# Side-chain changes in an antibody Fv against an ArsR family transcriptional regulator

The site on this target, an ArsR family transcriptional regulator from Pseudomonadota, poses a problem of mixed chemistry. Its mostly helical surface sets alanines and leucines among serine, glutamine and charged side chains, so a binder must cover nonpolar groups without stranding the polar ones beside them. All structures and binding outcomes here are computed, not measured.

Target sequence: MLDLVRRLARHLRDNPFAGDTKEGITQWWLGLTPASVDLVEQLLASLQAAGLIESVRGLDGLVHYRRTSPDASTNAQFDRLIANPANPQRDR

Starting Fv: VH: EVQLVESGAEVKKPGSSVKVSCKASGYTFTDYDIHWVRQAPGQGLEWMGGIMPIVDLAYYAQKFQGRVTITADESTSTAYMELSSLRSEDTAVYYCARSNLLRPGEFDVWGQGTTVTVSS VL: QSALTQPASVSGSLGQSVTISCTGTSSDIGDYHFVSWYQQHPGKAPNLMIYETTRSSGVSNRFSGSKSGNTASLTISGLQAEDEADYYCSSLSGNKPLVFGGGTKLTVL

Structure prediction before any mutation:
Amino acid sequence: MLDLVRRLARHLRDNPFAGDTKEGITQWWLGLTPASVDLVEQLLASLQAAGLIESVRGLDGLVHYRRTSPDASTNAQFDRLIANPANPQRDR
Amino acid sequence: EVQLVESGAEVKKPGSSVKVSCKASGYTFTDYDIHWVRQAPGQGLEWMGGIMPIVDLAYYAQKFQGRVTITADESTSTAYMELSSLRSEDTAVYYCARSNLLRPGEFDVWGQGTTVTVSS
Amino acid sequence: QSALTQPASVSGSLGQSVTISCTGTSSDIGDYHFVSWYQQHPGKAPNLMIYETTRSSGVSNRFSGSKSGNTASLTISGLQAEDEADYYCSSLSGNKPLVFGGGTKLTVL
């Protein structure tokens, strides 16, 4: 589970303007099967509730997720997600 | 045993501030967001905001924007909520609750509640 | 007012079933959201009963959750005296902040 958080954060850190549907994120960003879409949606919702990502309804009628802002302070937050989940010695 | 233990009851005057603490134990503090929910006497539950401690990111209901500050201290596994410019309508029980990052909106553990009374 | 609408009160007799509704707009319940149900006895903190349609640990199978269109529902079968409480739904939906319904007082007759 925490590895999934890190991988999603890494993708958004490296691709600050990327956006896709929950299915596209599951398959193309994370390399997971459709069985994981519900879990990925739950993580996306947590990041959205915190304001790190947003959702928009595209012209295709589907919901797409993307970073709220590509700025340096948001980059630092994604860097902390990438570094933290398995490292209890993270800078405090 | 997973617990959230809140600070004790407060009696405050209008115009002052209150800071409620929420100490977490029994789990990895940074795996969960901490949310603050208040309940005025005889009223329903009202979400105030939350914090994602792993990235030190607080977020707020629009109603409380500018009056509430939510913080977390990873070293003590404690979240804080400070509400300023208190009014009589801020008299309520203030709860903290946790939500796992992978189960958004699931408040599976709650603090016992902190009664804040605002009176002149 | 809350964005989620619950009836202010419902009642049922011992052993019967009741259903408590939680209705929002398509952007509150119908779009990309997570609904939870909480029980609150007087003087106590809320207690998680249902996350989406899954019962929380230790919650009786007399409680079930469902969702259809813009309405989530909590159904309590085999009503018991201790089921008398306030019940709240919550929703985390789209770009909107988390919100609670106004609450429903269940009276067991």

The prefixes H: and L: mark the binder's heavy and light chains, and residues without a prefix belong to the target. Numbering runs sequentially along each chain and follows no antibody scheme. Each mutant is made from the running best and compared with it, and its changes carry forward only where stated.

Mutant 1. The changes are H: leucine 57 to alanine in CDR-H2 and H: leucine 101 to isoleucine in CDR-H3. H:Leu57 rests against Ala50 and Leu52, while H:Leu101 makes a backbone hydrogen bond to Ser46. The mutant ranks far better and becomes the running best. H:Ala57 still touches Ala50, and H:Ile101 keeps the backbone bond. Nearby, H:Met52 reaches Ser46, and H:Val55 gains contact with Leu52 and a backbone hydrogen bond to Gln77. A smaller residue at H:57 may let the loop settle closer, but neither change is tested alone.

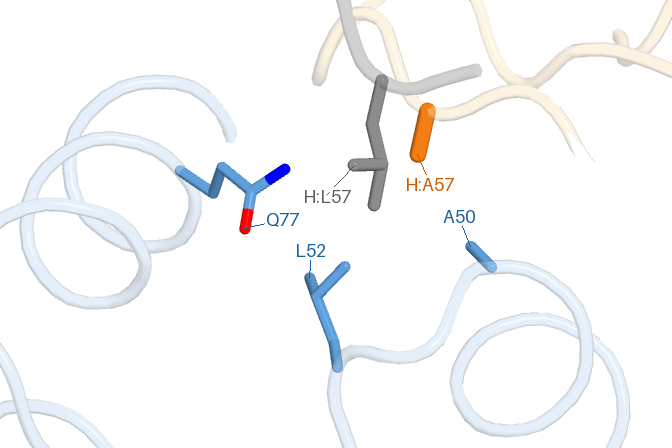
H: leucine 57 to alanine, with the old side chain in gray, the new one in orange, and target residues Ala50, Leu52 and Gln77 in blue. The close-ups each come from a single predicted structure, whose polar contacts are dashed; some don't hold up in repeat predictions, and the text doesn't count them.

Mutant 2. H: aspartate 31 to glutamine in CDR-H1 accompanies H: methionine 52 to glutamate in CDR-H2. The aspartate grazes Asn87, and the methionine lies against Ser46 and Ala50. Predicted affinity is much lower. The mutant cannot be placed reliably on the target, so its contacts are unknown. Burying a charge against Ala50 is a plausible cost, although the two effects are not separated.

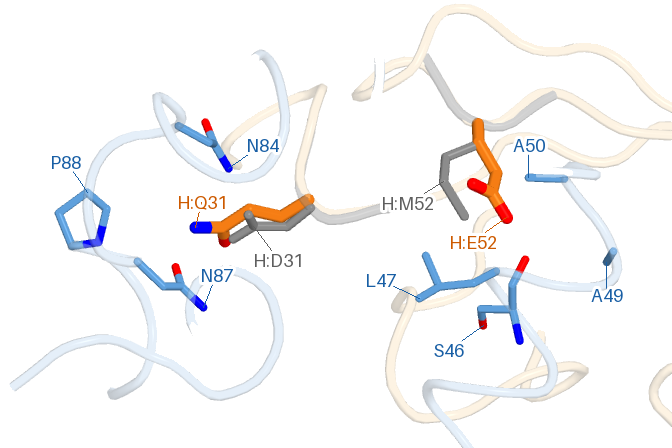
H: methionine 52 to glutamate and H: aspartate 31 to glutamine, laid onto the earlier design's pose near Ser46, Ala50 and Asn87.

Mutant 3. L: isoleucine 29 to glycine removes a CDR-L1 side chain that has no consistent contact with the target. The ranking is essentially unchanged. Glycine makes no lasting contact either, which probably explains the indifference.

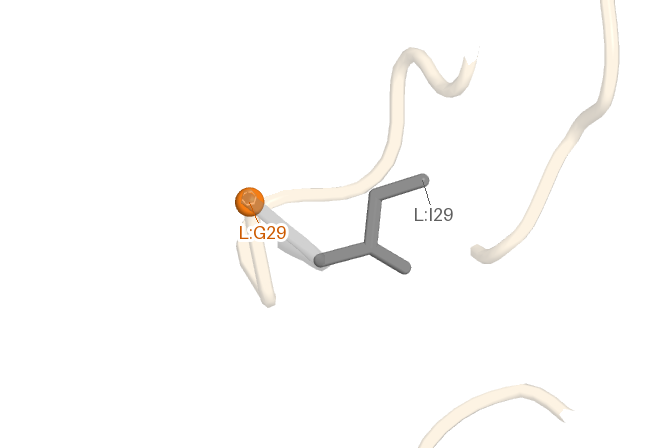
L: isoleucine 29 to glycine, with no target residue near enough to draw.

Mutant 4. H: aspartate 33 to histidine alters a CDR-H1 residue with no stable partner on the target. This mutant comes out ahead in the prediction and becomes the running best. H:His33 lies against Ser46 and hydrogen bonds to it. L:His33 also gains a hydrogen bond to Glu41 and L:Tyr51 gains packing against Gln42, while H:Tyr59 loses Ala50 and L:Phe34 loses Ala45. The imidazole probably suits the serine because it offers both a polar partner and a flat covering surface.

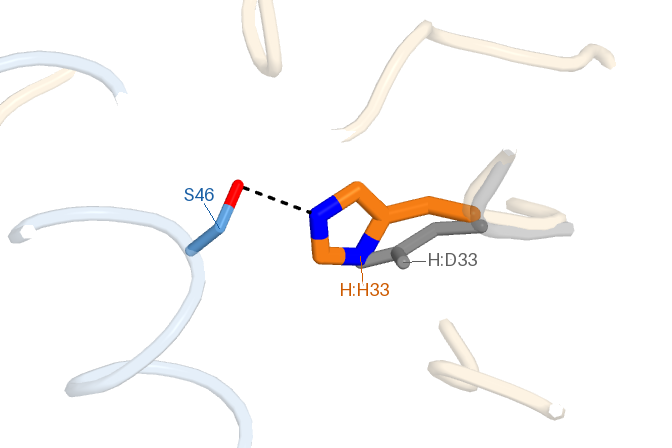
H: aspartate 33 to histidine, beside Ser46.

Mutant 5. The change is H: valine 55 to histidine in CDR-H2. The valine sits among Leu52, Gln77 and Leu81 and makes a backbone hydrogen bond to Gln77. The mutant falls far behind in the prediction, and no dependable binding geometry emerges. A larger, polar ring is probably a poor match for this leucine-lined patch.

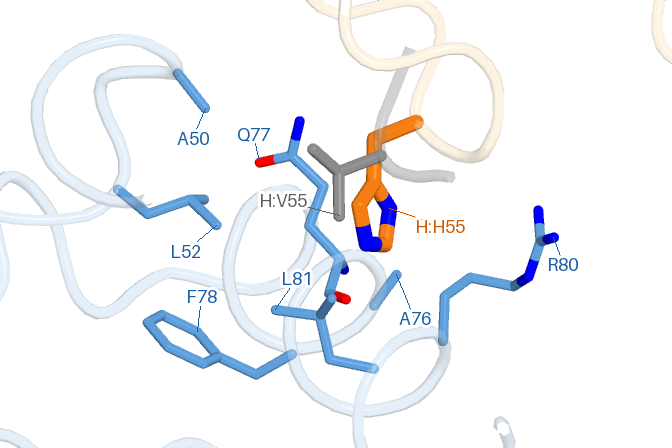
H: valine 55 to histidine, laid onto the earlier design's pose among Leu52, Gln77 and Leu81.

Mutant 6. H: tyrosine 32 to lysine in CDR-H1 is paired with L: tyrosine 51 to tryptophan in the framework. H:Tyr32 has no regular target contact, whereas L:Tyr51 leans on Gln42 and hydrogen bonds to it. The modelled interface deteriorates sharply. L:Trp51 retains the packing without the bond, and H:Lys32 only brushes Asp91. Losing the hydroxyl at L:51 may matter, but the lysine could also disturb its own loop.

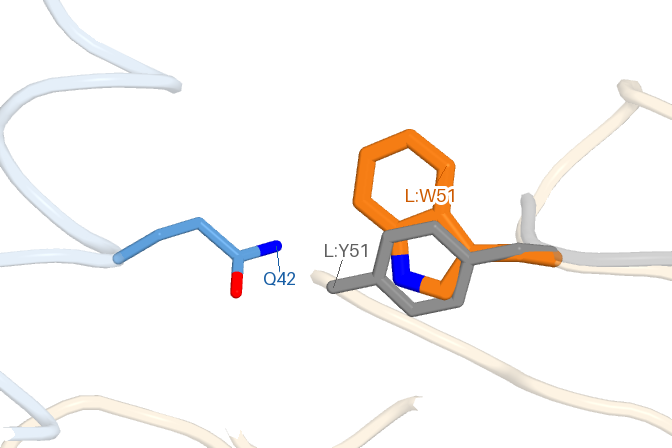
L: tyrosine 51 to tryptophan, beside Gln42.

Mutant 7. H: alanine 57 to serine adds a hydroxyl to a residue touching Ala50. Predicted affinity stays about level. The serine keeps that contact and hydrogen bonds to the Ala50 backbone, while the bond between L:His33 and Glu41 disappears. Either small side chain appears to fit here.

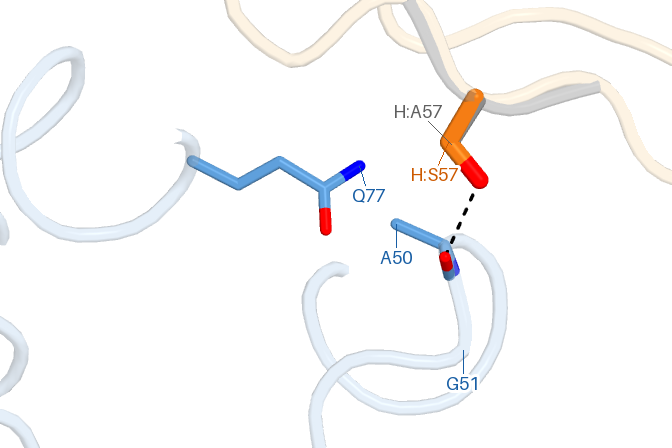
H: alanine 57 to serine, with Ala50, Gly51 and Gln77.

Mutant 8. L: histidine 33 to arginine replaces a CDR-L1 residue that touches Glu41 and hydrogen bonds to it. The two designs rank about equally. Arginine forms salt bridges with Asp38 and Glu41 but also approaches the positive Lys22. That repulsion, with the cost of stripping water from charges, may offset the new pairs.

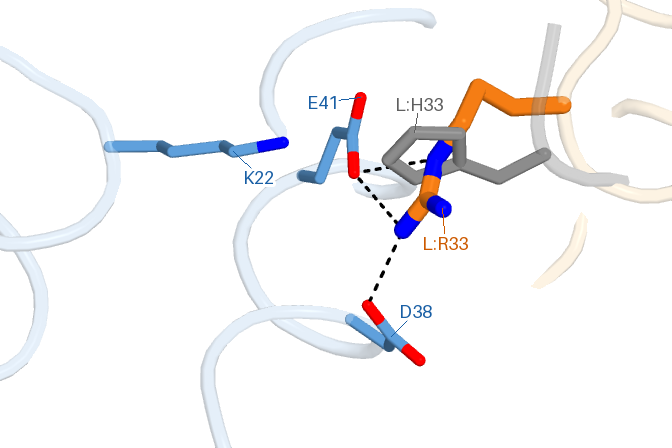
L: histidine 33 to arginine, with Lys22, Asp38 and Glu41.

Mutant 9. L: asparagine 95 to aspartate introduces a charge in CDR-L3, where the asparagine skims Gln48 and Ser55. The prediction hardly moves. Aspartate touches the same pair just as lightly, suggesting a position too peripheral for this charge to matter.

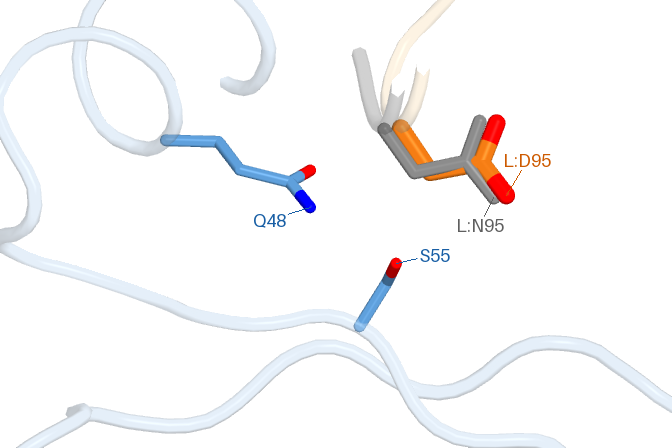
L: asparagine 95 to aspartate, near Gln48 and Ser55.

Mutant 10. L: leucine 92 to tyrosine enlarges a CDR-L3 residue that covers Ala45. The mutant ranks alongside the running best. Tyrosine still covers Ala45. Elsewhere, L:Tyr32 meets Lys22, and L:Asp31 forms a salt bridge with that lysine but nears the like-charged Glu41, which loses its bond to L:His33. These gains and losses may cancel.

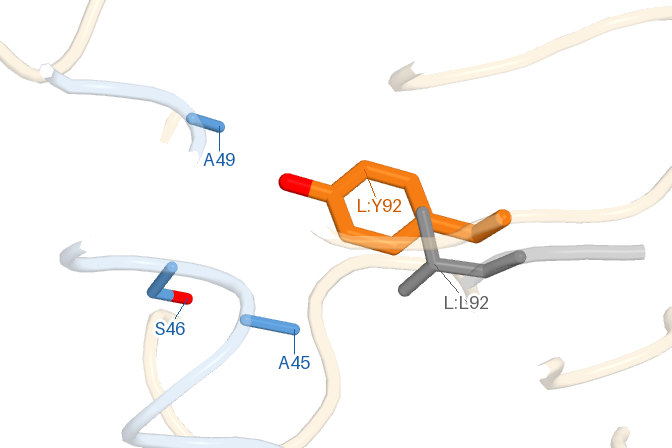
L: leucine 92 to tyrosine, with Ala45, Ser46 and Ala49.

Mutant 11. H: threonine 30 to aspartate and H: aspartate 31 to tyrosine alter two CDR-H1 residues that only just reach Asn84. Predicted affinity is much the same. The binder shifts on the target, with H:Asp30 hydrogen bonding to Asn84 and H:Tyr31 lying on Pro85 and Ala86, while L:His33 loses its bond to Glu41. This stretch near the target's C terminus may be too mobile to reward added contacts.

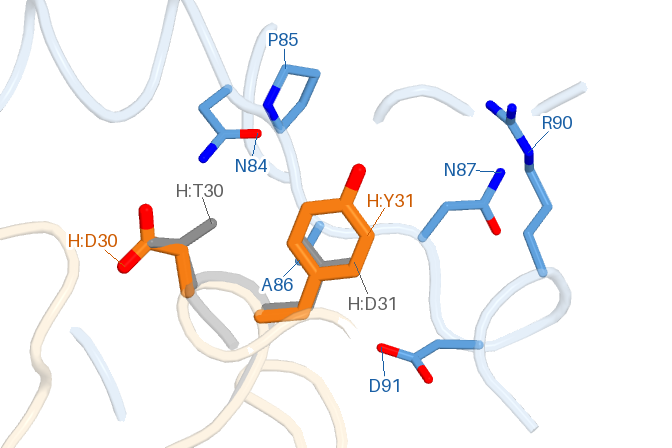
H: threonine 30 to aspartate and H: aspartate 31 to tyrosine, near Asn84, Pro85 and Ala86.

Mutant 12. H: tyrosine 59 to leucine replaces a CDR-H2 ring that rests on Ala49. The mutant ranks far worse. Leucine still reaches Ala49, but H:Ile54 loses Asn84 and H:Leu102 loses Val5, while H:Asp31 picks up Asn87 and Pro88. The local contact does not explain the drop, though the ring may help hold the heavy-chain loops in place.

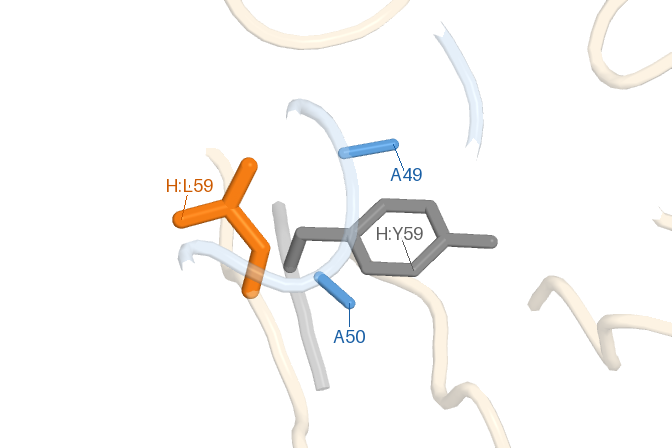
H: tyrosine 59 to leucine, beside Ala49 and Ala50.

Mutant 13. The change is H: proline 104 to tyrosine, at a CDR-H3 position that abuts Gln42. The modelled interface neither improves nor deteriorates appreciably. H:Tyr104 makes a backbone hydrogen bond to Gln42 and spreads over Ala45, Ser46 and Ala49. The wider coverage may be paid for by the loss of proline's rigidity.

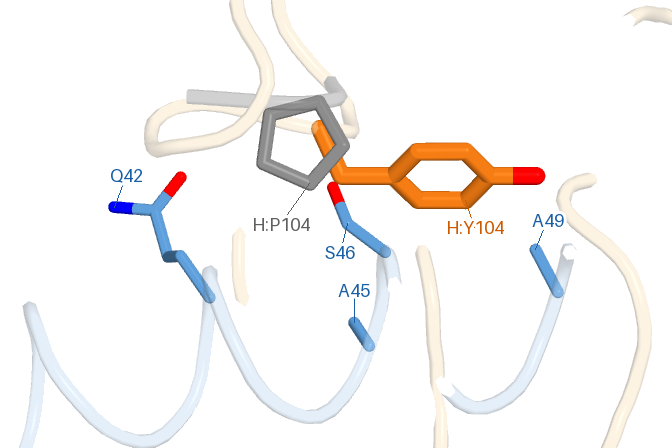
H: proline 104 to tyrosine, with Gln42, Ala45, Ser46 and Ala49.

Mutant 14. L: glycine 94 to asparagine adds a side chain where CDR-L3 makes a backbone hydrogen bond to Gln48. The prediction is close to a tie. The asparagine instead touches Tyr65 and hydrogen bonds to it, apparently trading one polar contact for another of similar value.

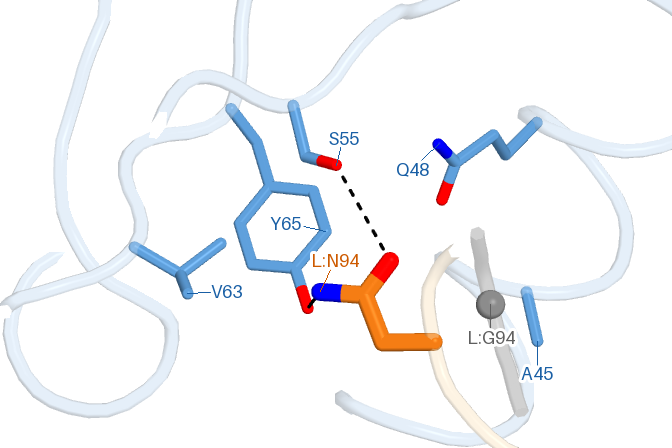
L: glycine 94 to asparagine, near Gln48 and Tyr65.

Mutant 15. H: tyrosine 59 to arginine comes with H: leucine 102 to aspartate. The tyrosine rests on Ala49, and the CDR-H3 leucine sits against Val5 and Leu43. Predicted affinity is lower. In a shifted pose, H:Arg59 hydrogen bonds to the Gln48 backbone and touches Ala50 and Gly51, while H:Asp102 meets Met1. H:Pro104 and L:Phe34 both gain contact with Ala45. Losing either the ring or the leucine's nonpolar packing could be responsible.

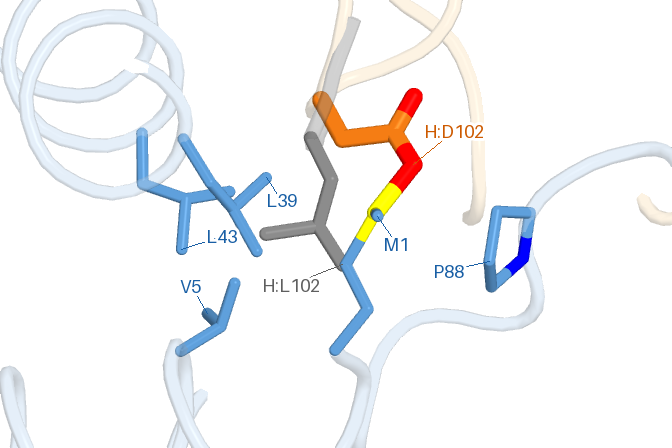
H: leucine 102 to aspartate, with Met1, Val5 and Leu43.

Mutant 16. The changes are H: threonine 28 to aspartate in CDR-H1 and H: valine 55 to phenylalanine. The threonine has no persistent contact, while the valine touches Leu52, Gln77 and Leu81. This mutant comes out behind in the prediction. H:Asp28 meets Arg90. H:Phe55 keeps both leucines and reaches Val5, Ala9, Leu47 and Phe78, but loses Gln77 and the backbone bond to it. The bond from L:His33 to Glu41 also goes. The changes are not separated, but together with mutant 5 the result suggests that a ring at H:55 unseats the loop.

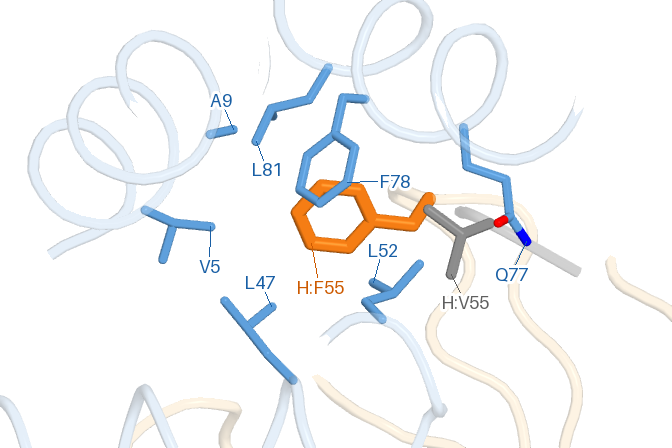
H: valine 55 to phenylalanine, among Val5, Leu47, Leu52, Gln77, Phe78 and Leu81.

Mutant 17. H: aspartate 31 to asparagine neutralizes a residue in faint contact with Asn84. The ranking holds about steady. The asparagine touches Ala86 and Pro88 and hydrogen bonds to the Asn87 backbone. H:Thr28, H:Asn100 and H:Leu102 also engage this stretch, while L:His33 loses its bond to Glu41. As in mutant 11, contacts near the C terminus seem to bring little net benefit.

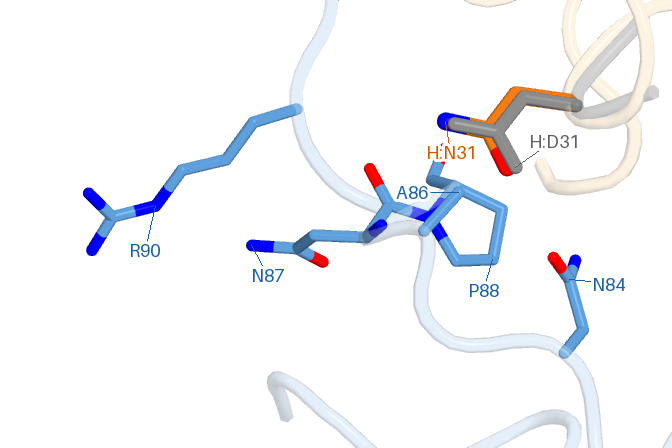
H: aspartate 31 to asparagine, near Ala86, Asn87 and Pro88.

The best design overall is mutant 4, which carries H: aspartate 33 to histidine, H: leucine 57 to alanine and H: leucine 101 to isoleucine. It ranks far better than the start, and its interface is predicted with confidence.

Final Fv: VH: EVQLVESGAEVKKPGSSVKVSCKASGYTFTDYHIHWVRQAPGQGLEWMGGIMPIVDAAYYAQKFQGRVTITADESTSTAYMELSSLRSEDTAVYYCARSNILRPGEFDVWGQGTTVTVSS VL: QSALTQPASVSGSLGQSVTISCTGTSSDIGDYHFVSWYQQHPGKAPNLMIYETTRSSGVSNRFSGSKSGNTASLTISGLQAEDEADYYCSSLSGNKPLVFGGGTKLTVL

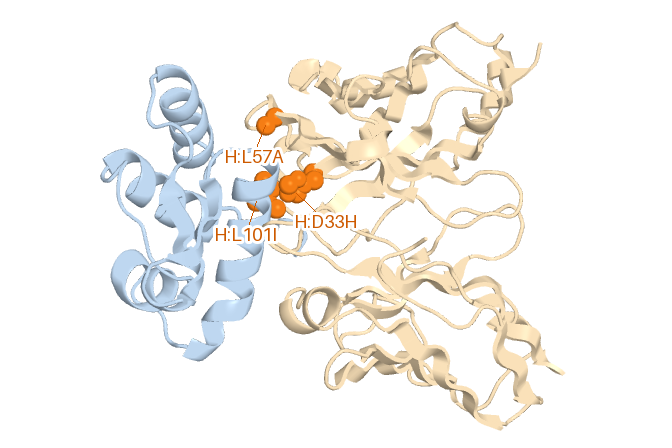
The whole final complex, with the target in pale blue, the binder in pale orange and the side chains that differ from the start as orange spheres.

Against this target, the predictions favor a close-fitting, largely nonpolar CDR-H2 over Ala49, Ala50, Leu52 and Leu81. That means valine at H:55 with its backbone bond to Gln77, a small alanine or serine at H:57, and tyrosine at H:59, with H:Met52 and H:Ile54 completing the patch. Along the helix bearing Ser46, they favor histidine at H:33 as a partner for the serine. The modelled interface there also includes the backbone bond from H:101, nonpolar packing by H:Leu102 against Val5 and Leu43, and a hydrogen bond from L:Tyr51 to Gln42.

The predictions disfavor rings at H:55 and loss of the tyrosine at H:59. Acidic residues at H:52 or H:102 and tryptophan at L:51 are also suspect, though each appears only alongside another change. The light-chain CDR positions tested tolerate substitution, but extra salt bridges there, like extra contacts with the target's C-terminal stretch, leave predicted affinity about where it is.